# Sequence changes in a minibinder against PTS lactose/cellobiose transporter subunit IIA

The target is PTS lactose/cellobiose transporter subunit IIA from an unclassified Faecalibacterium.

Target sequence: MTEEMESILCELISAAGAARSSYIGAIQAAKTGQGDPAALMAEGDKYFEQAHDFHHDLLTKEGEGESQPVTLFAVHVEDQMMCAETFRILAQEFIDLYQSRDKK

Starting minibinder: SNEEKISRIIDIFFSLMYRKVRIKIFLFNKQNGSKNFFDDDDDDDEGKKLKKIFLSIILKDIGEELKIFLKFLDDN

This is the structural model for those sequences.
């Protein structure tokens, strides 16, 4: 794995982690009524788009013939993307649930 | 109803977890030339260690997500 690829993977992990933290924060804000769930979802989406941009860079380099074998680090990177996606989907559903309960 | 929303949230969570585990095992099998992750009859000591480390990583990640999910679900 090249130094350039390692840098892109590290940036991807950082952005995906930030997205996940923002989405979890959105659920907490909706649960407590303190803060702004929509703003935290938007912040999460900003970081998630950054993670996808880095992921696209990896795919572009693979198409240029810079393919690399699957490693535990690369699998962990994909897992971080999936973790961020998981909490994005769940946060939307939990926010809807909490707001529905408040109407009663 | 809230019960229907909770049931959907549970279904979504487990569907996403199942997908993640399947993808991780598929990627591991493709990299290591294995067609059956759980069949280690022909694996040497290094192969068995690698599978054990990989499984430990999967289980840790699942456990962390499940803990967070249950915290929010239980409070409802």
């Amino acid at each position: 794995m090249t130094e350039e690829m390692e840098s892109i993977l590290c940036e991807l992990i950082s952005a995906a982690g930030a997205a996940r933290s923002s989405y979890i924060g959105a659920i907490q804000a909706a649960k407590t009524g303190q803060g702004d769930p929509a703003a935290l979802m938007a912040e999460g989406d900003k970081y998630f788009e950054q993670a996808h941009d880095f992921h696209h860079d990896l795919l572009t380099k693979e198409g240029e013939g810079e393919s690399q074998p699957v490693t535990l680090f690369a699998v962990h990177v994909e897992d971080q993307m999936m973790c961020a996606e998981t909490f994005r989907i769940l946060a939307q559903e939990f926010i809807d649930l909490y707001q529905s309960r408040d109407k009663k | 109803s809230n019960e229907e929303k909770i049931s959907r949230i549970i279904d979504i969570f487990f569907s996403l977890m199942y997908r993640k585990v399947r993808i991780k095992i598929f990627l591991f099998n493709k990299q290591n030339g294995s067609k059956n992750f759980f069949d280690d009859d022909d694996d040497d000591d290094e192969g068995k260690k690698l599978k054990k480390i990989f499984l430990s990583i999967i289980l840790k990640d699942i456990g962390e997500e499940l803990k967070i999910f249950l915290k929010f679900l239980d409070d409802n």

All structures and effects of sequence changes described here are inferred from computer predictions, not measured.

## E65Q/N76V

Each mutant is compared with the parent, the best design so far, initially the starting minibinder. Binder Glu65, in the second helix, rests against target Phe87, while Asn76, at the binder's tip, grazes target Leu97 and Tyr98. With E65Q/N76V, predicted binding holds steady.

Val76 settles against Leu97 and Tyr98, but Gln65 only brushes the target, and binder Lys5 loses its salt bridge to target Asp96. Gains and losses may cancel, and neither change is kept.

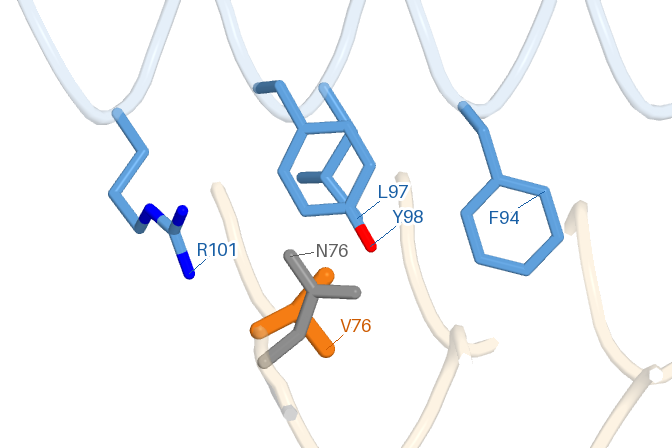
N76V near target Phe94, Leu97, Tyr98 and Arg101, with the old side chain gray, the new one orange and target residues blue. Throughout, dashed lines are the polar contacts of just the one model drawn; only those that persist from model to model count as bonds in the text.

## D61S/E65D

In the second helix, binder Asp61 sits close to the like-charged target Asp79, and Glu65 contacts target Phe87. Introducing D61S/E65D is predicted to raise binding.

Ser61 hydrogen-bonds to Asp79, and the shorter Asp65 forms a salt bridge with target Arg20 while still touching Phe87. Binder Lys20 loses its bridge to Asp79. Relieving repulsion and pairing opposite charges could both help, though their shares cannot be separated. This mutant becomes the parent.

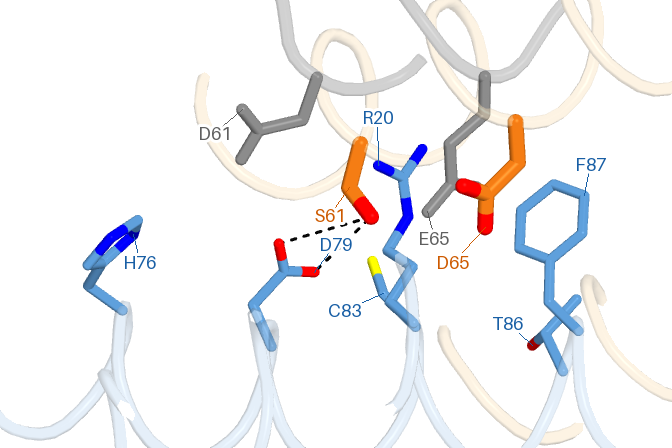
D61S and E65D with target Arg20, His76, Asp79, Cys83, Thr86 and Phe87.

## F54P/I68Q/K71H/D75S

Along the binder's second helix, Phe54 lies against target Val70 and Val75, and Ile68 against target Phe87. Binder Lys71 skims target Gln28 and Lys31, and Asp75 forms a salt bridge with that lysine. Placed in the parent, F54P/I68Q/K71H/D75S shifts modelled binding unfavorably.

Pro54 and Ser75 make no lasting contact, His71 stays marginal, and Gln68 puts a polar group against target Ile24 and Phe87. Lost aromatic packing, a lost charge pair and a helix-disrupting proline are all plausible causes. The parent stays.

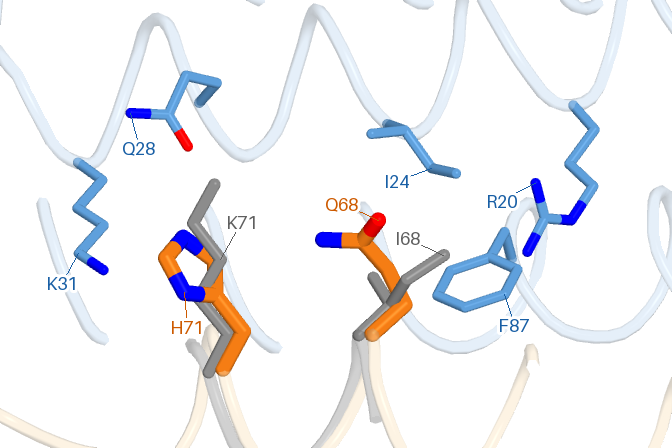
I68Q and K71H with target Arg20, Ile24, Gln28, Lys31 and Phe87.

## N2L/R19A/N32D/I68L

In the first helix, binder Asn2 touches target Leu97 and Arg101 and hydrogen-bonds to Ser100. Binder Arg19 pairs with target Glu85, Asn32 has no regular partner, and Ile68, in the second helix, meets target Phe87. The N2L/R19A/N32D/I68L mutant is predicted to bind far less tightly than the parent.

The model finds no reliable placement for it, so contacts cannot explain the drop. Alanine could not keep the Glu85 salt bridge, but no single change can be blamed. All four are discarded.

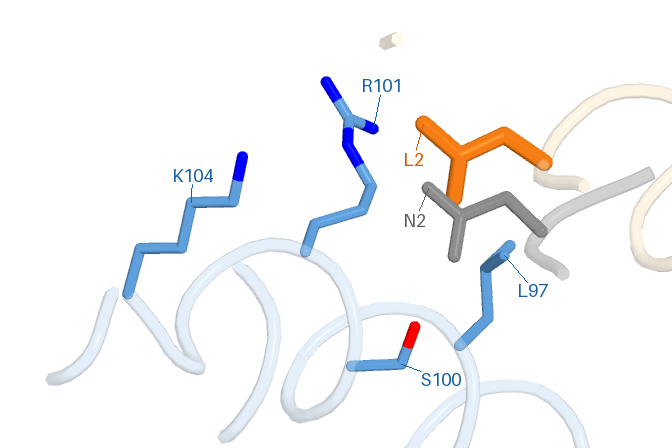
N2L with target Leu97, Ser100, Arg101 and Lys104.

## R19K

Binder Arg19, midway along the first helix, makes a salt bridge with target Glu85. Put simply, R19K leaves the binder sticking about as before in the prediction.

Lys19 makes the same bridge, suggesting that either positive side chain can serve here. The parent is retained.

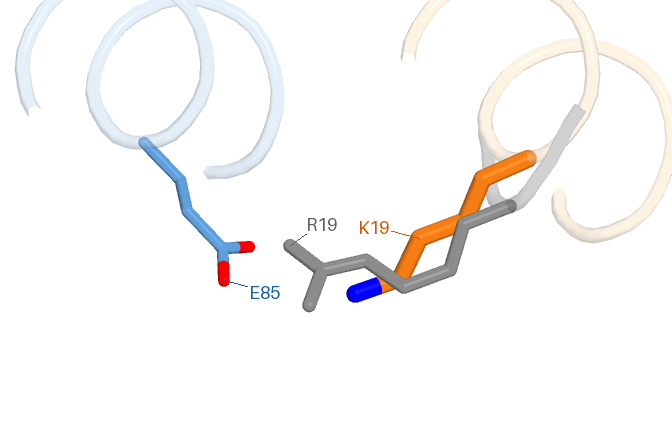
R19K beside target Glu85.

## K24L

Binder Lys24, in the first helix, lies against target Val75 and Asp79 and hydrogen-bonds to the Val75 backbone. If K24L is engineered into the binder, the target is expected to find it a tighter partner.

Leu24 gives up the hydrogen bond, keeps both neighbors and reaches target Met82. Binder Lys20 regains its bridge to Asp79, and Ile68 adds contact with target Ile24. Leucine probably suits the nonpolar valine and methionine, and is less costly to bury than a charge. K24L is carried forward.

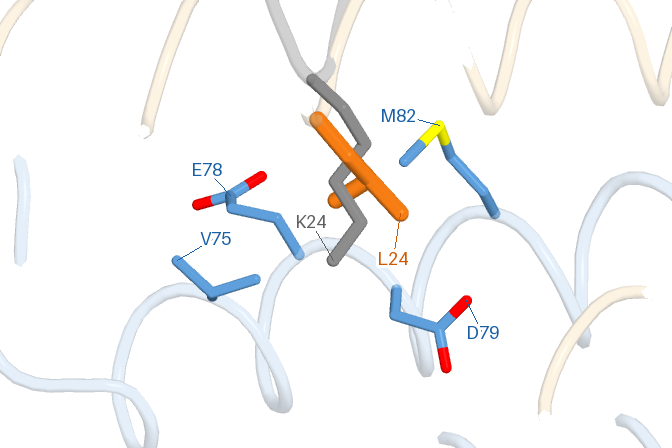
K24L with target Val75, Glu78, Asp79 and Met82.

## M17Q/R19K/I23T/I53E

In the binder's first helix, Met17 grazes target Thr86, Arg19 pairs with target Glu85, and Ile23 touches target Met82. Binder Ile53, in the second helix, contacts target Leu72. With M17Q/R19K/I23T/I53E, binding rises according to the model.

Gln17, Thr23 and Glu53 keep their predecessors' partners, while Lys19 trades Glu85 for Met82. Binder Leu50 and Ile57 pick up target Thr71 and His76, although the Lys20 bridge to target Asp79 and the Leu24 contact with Met82 disappear. The second helix may seat better, but the contacts do not clearly explain the gain. All four changes enter the parent.

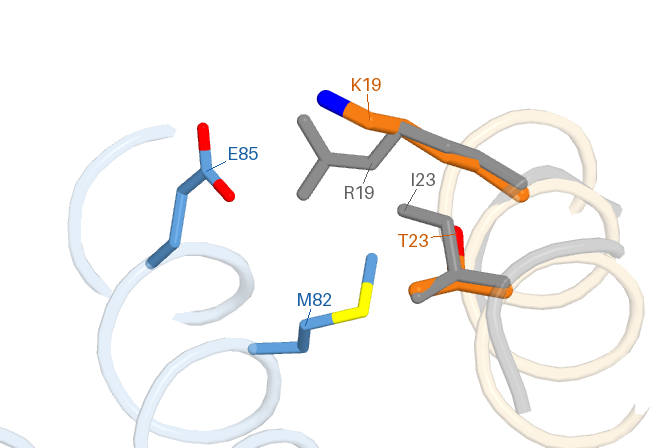
R19K and I23T with target Met82 and Glu85.

## N2Y/I9N/I12M/I68V

Early in the first helix, binder Asn2 touches target Leu97 and Arg101, Ile9 nestles against target Glu93, Phe94 and Leu97, and Ile12 meets Glu93. In the second helix, binder Ile68 contacts target Ile24 and Phe87. Introducing N2Y/I9N/I12M/I68V is expected to lower binding.

Tyr2 and Val68 keep the same partners, and Met12 adds target Ile89 and Leu90. Asn9, however, only skims the patch that isoleucine covered, and binder Lys5 loses its bridge to target Asp96. A polar residue facing this largely hydrophobic surface is a likely culprit, though it is not tested alone. The mutant is dropped.

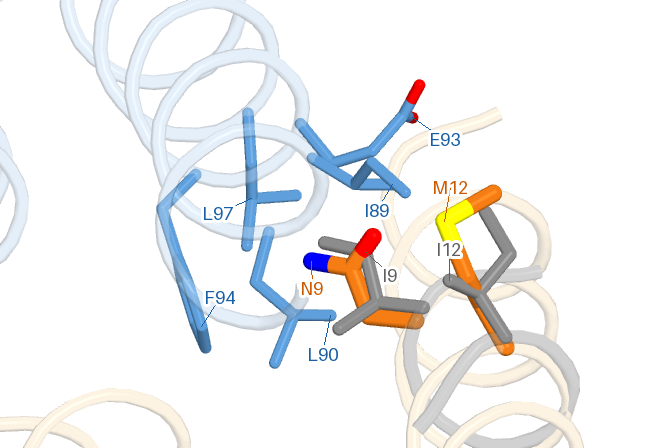
I9N and I12M with target Ile89, Leu90, Glu93, Phe94 and Leu97.

## K5D

Near the start of the first helix, binder Lys5 lies along target Leu97, forms a salt bridge with Asp96 and hydrogen-bonds to Ser100. Placed in the parent, K5D leaves predicted binding about where it was.

Asp5 retains only Leu97, and binder Asn2 and Ile6 lose contacts too. That even a charge reversal is tolerated suggests this end contributes little, perhaps because water competes for its polar bonds. Lys5 stays.

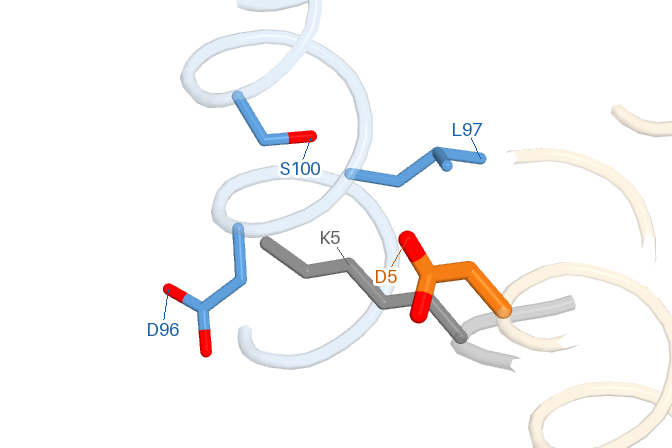
K5D with target Asp96, Leu97 and Ser100.

## I9S/I12T/L24H/F54V

Binder Ile9 covers target Glu93, Phe94 and Leu97, and Ile12 touches Glu93. Further along the first helix, Leu24 meets target Val75, Glu78 and Asp79, while Phe54 in the second rests on target Leu72 and Val75. The I9S/I12T/L24H/F54V mutant is modelled as binding less tightly than the parent.

Ser9 keeps only Glu93, through a hydrogen bond, Thr12 shifts to target Leu90, and Val54 loses Leu72. His24 adds target Met82 and a hydrogen bond to Asp79. The new polar bonds apparently cannot repay the lost hydrophobic packing, which fits the earlier mutants that changed positions 9 and 54. Nothing is kept.

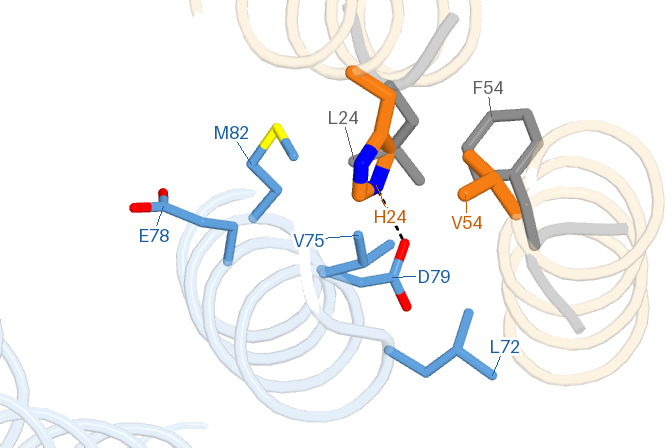
L24H and F54V with target Leu72, Val75, Glu78, Asp79 and Met82.

## S34G

Binder Ser34 sits in the loop between the helices, with no consistent target contact. In short, the S34G binder is predicted to stick much as before.

Gly34 makes no steady contact either, which probably explains the indifference, although binder Leu50 slips off target Thr71. The parent is unchanged.

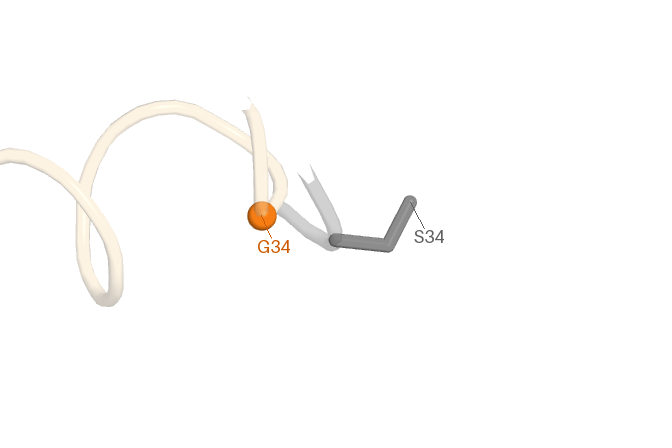
S34G, with no target residue close enough to draw.

## N76Q

The binder's terminal Asn76 touches target Tyr98 and hydrogen-bonds to Arg101. With N76Q engineered in, the target is expected to find the binder an essentially unchanged partner.

The longer Gln76 holds neither contact, suggesting that these bonds at the tip are dispensable. Asn76 remains.

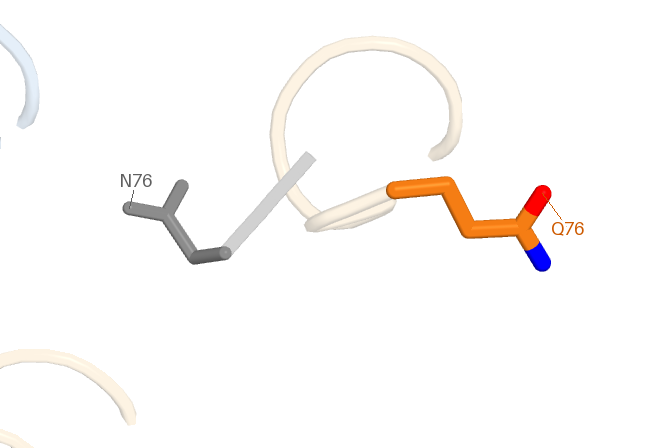
N76Q, with the old binder laid onto the new pose and no target residue close enough to draw.

## N2L

Binder Asn2, at the start of the first helix, contacts target Leu97 and Arg101. With N2L alone, computed binding holds steady.

Leu2 keeps Leu97 but loses Arg101, and binder Lys5 now touches target Ser100 without a hydrogen bond. This tolerance suggests that N2L did not by itself cause the large drop with N2L/R19A/N32D/I68L, although the parent differed then. The change is not adopted.

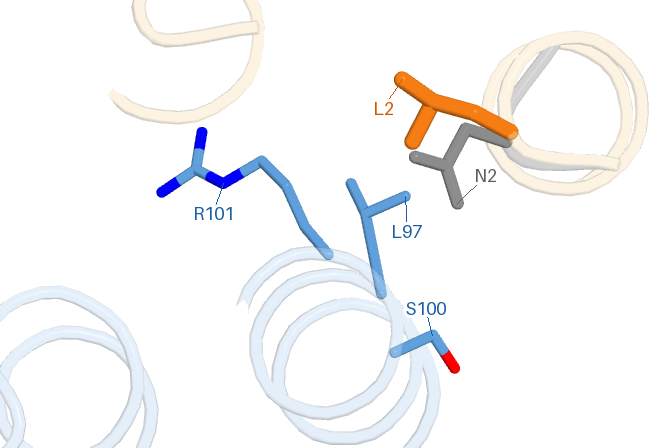
N2L with target Leu97, Ser100 and Arg101.

## I68W

Binder Ile68, in the second helix, sits against target Ile24 and Phe87. Introducing I68W is predicted to leave binding intact.

Trp68 has the same two partners. Nearby, binder Leu73 gains target Phe94 while Phe72 loses target Lys31. The site seems to have room for a large ring without rewarding it, so Ile68 stays.

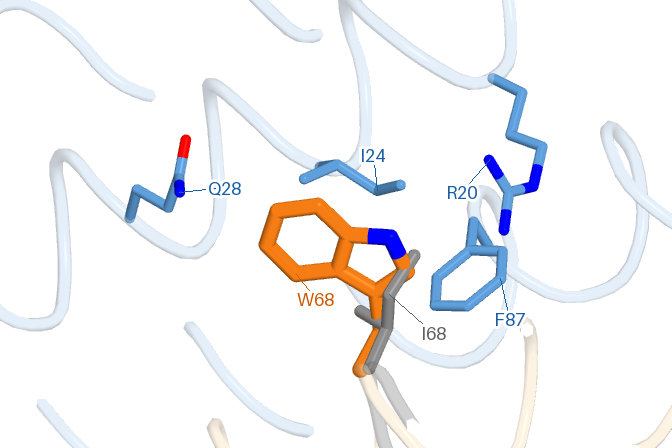
I68W with target Arg20, Ile24, Gln28 and Phe87.

## K5D/N76L

Binder Lys5 engages target Asp96, Leu97 and Ser100, while the terminal Asn76 engages target Tyr98 and Arg101. Placed in the parent, K5D/N76L leaves modelled binding roughly where it was.

Asp5 again keeps only Leu97. Leu76 exchanges the Arg101 hydrogen bond for packing across target Phe94, Leu97 and Tyr98. Since K5D alone is neutral, the extra hydrophobic contact appears to add little. Neither change is kept.

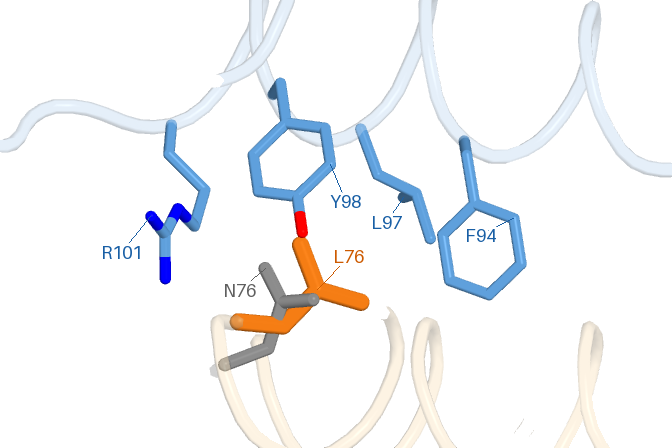
N76L with target Phe94, Leu97, Tyr98 and Arg101.

## K5D/L73I

Binder Lys5 contacts target Asp96, Leu97 and Ser100, and Leu73, late in the second helix, just reaches target Phe94. The K5D/L73I mutant is predicted to bind about as tightly as the parent.

Ile73 sits more fully against Phe94, while Asp5 sheds the same polar bonds as before. Exchanging similar hydrophobic side chains here seems to matter little, and the parent stands.

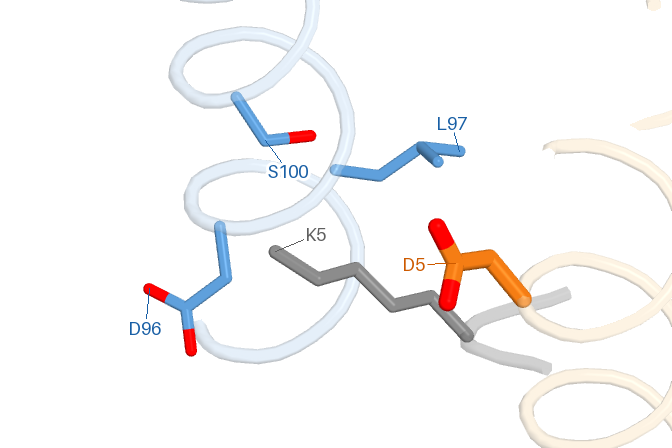
K5D with target Asp96, Leu97 and Ser100.

## Q31L

Binder Gln31, late in the first helix, touches target Val70 and Ala74. Put simply, Q31L leaves the binder's predicted grip about the same.

Leu31 moves to target Thr71, and binder Leu27 gains target Ala74 and Val75. Binder Phe28 and Leu50, meanwhile, lose target Leu72 and Thr71. Packing around this target loop seems to be redistributed with no net gain, so Gln31 stays.

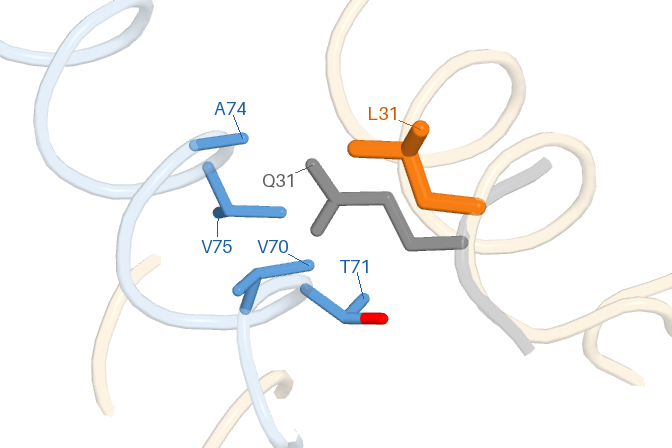
Q31L with target Val70, Thr71, Ala74 and Val75.

## L73I/N76L

At the binder's C-terminal end, Leu73 brushes target Phe94, and Asn76 contacts target Tyr98 and Arg101. If L73I/N76L is engineered in, the target should find it an equivalent partner, by the model's estimate.

Ile73 rests on Phe94 and Leu76 on target Leu97 and Tyr98, but binder Phe72 loses its backbone hydrogen bond to Tyr98. As before, a more hydrophobic tip brings no evident benefit, and the parent is kept.

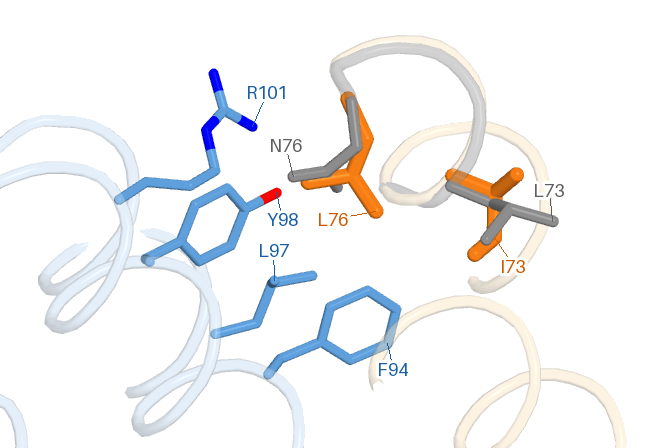
L73I and N76L with target Phe94, Leu97, Tyr98 and Arg101.

## What this target wants from a binder

The best design carries M17Q, R19K, I23T, K24L, I53E, D61S and E65D. It has a confidently modelled interface and is predicted to bind far better than the starting minibinder.

Final sequence: SNEEKISRIIDIFFSLQYKKVRTLIFLFNKQNGSKNFFDDDDDDDEGKKLKKEFLSIILKSIGEDLKIFLKFLDDN

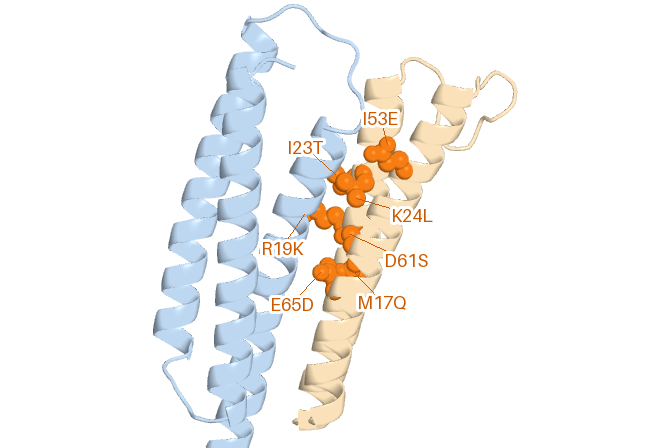
The whole final complex, with the target pale blue, the binder pale orange and side chains that differ from the start as orange spheres.

The predictions favor hydrophobic coverage from both helices. Binder Ile9, Phe13, Leu16 and Phe69 cover the target surface spanning Thr86, Ile89, Leu90, Phe94 and Leu97. Binder Ile68 and Phe72 meet target Ile24, with Phe87 and Phe94 on either side. Binder Leu24, Phe28, Phe54 and Ile57 surround target Leu72 and Val75. Of these, only Leu24 is shown to help as a single change, and several are never varied.

Among polar contacts, the predictions favor a small neutral hydrogen-bond donor at binder position 61, facing target Asp79, together with a short acid at 65, facing target Arg20. Binder Asp75 supplies another charge pair, with target Lys31.

They argue against an acid beside target Asp79, small polar residues at binder position 9, and proline or a smaller side chain at 54, though each lesson comes from combined changes. The substitutions tried at binder positions 2, 5, 31, 34, 73 and 76 can be tolerated, but neither these nor extra bulk at 68 improves predicted binding.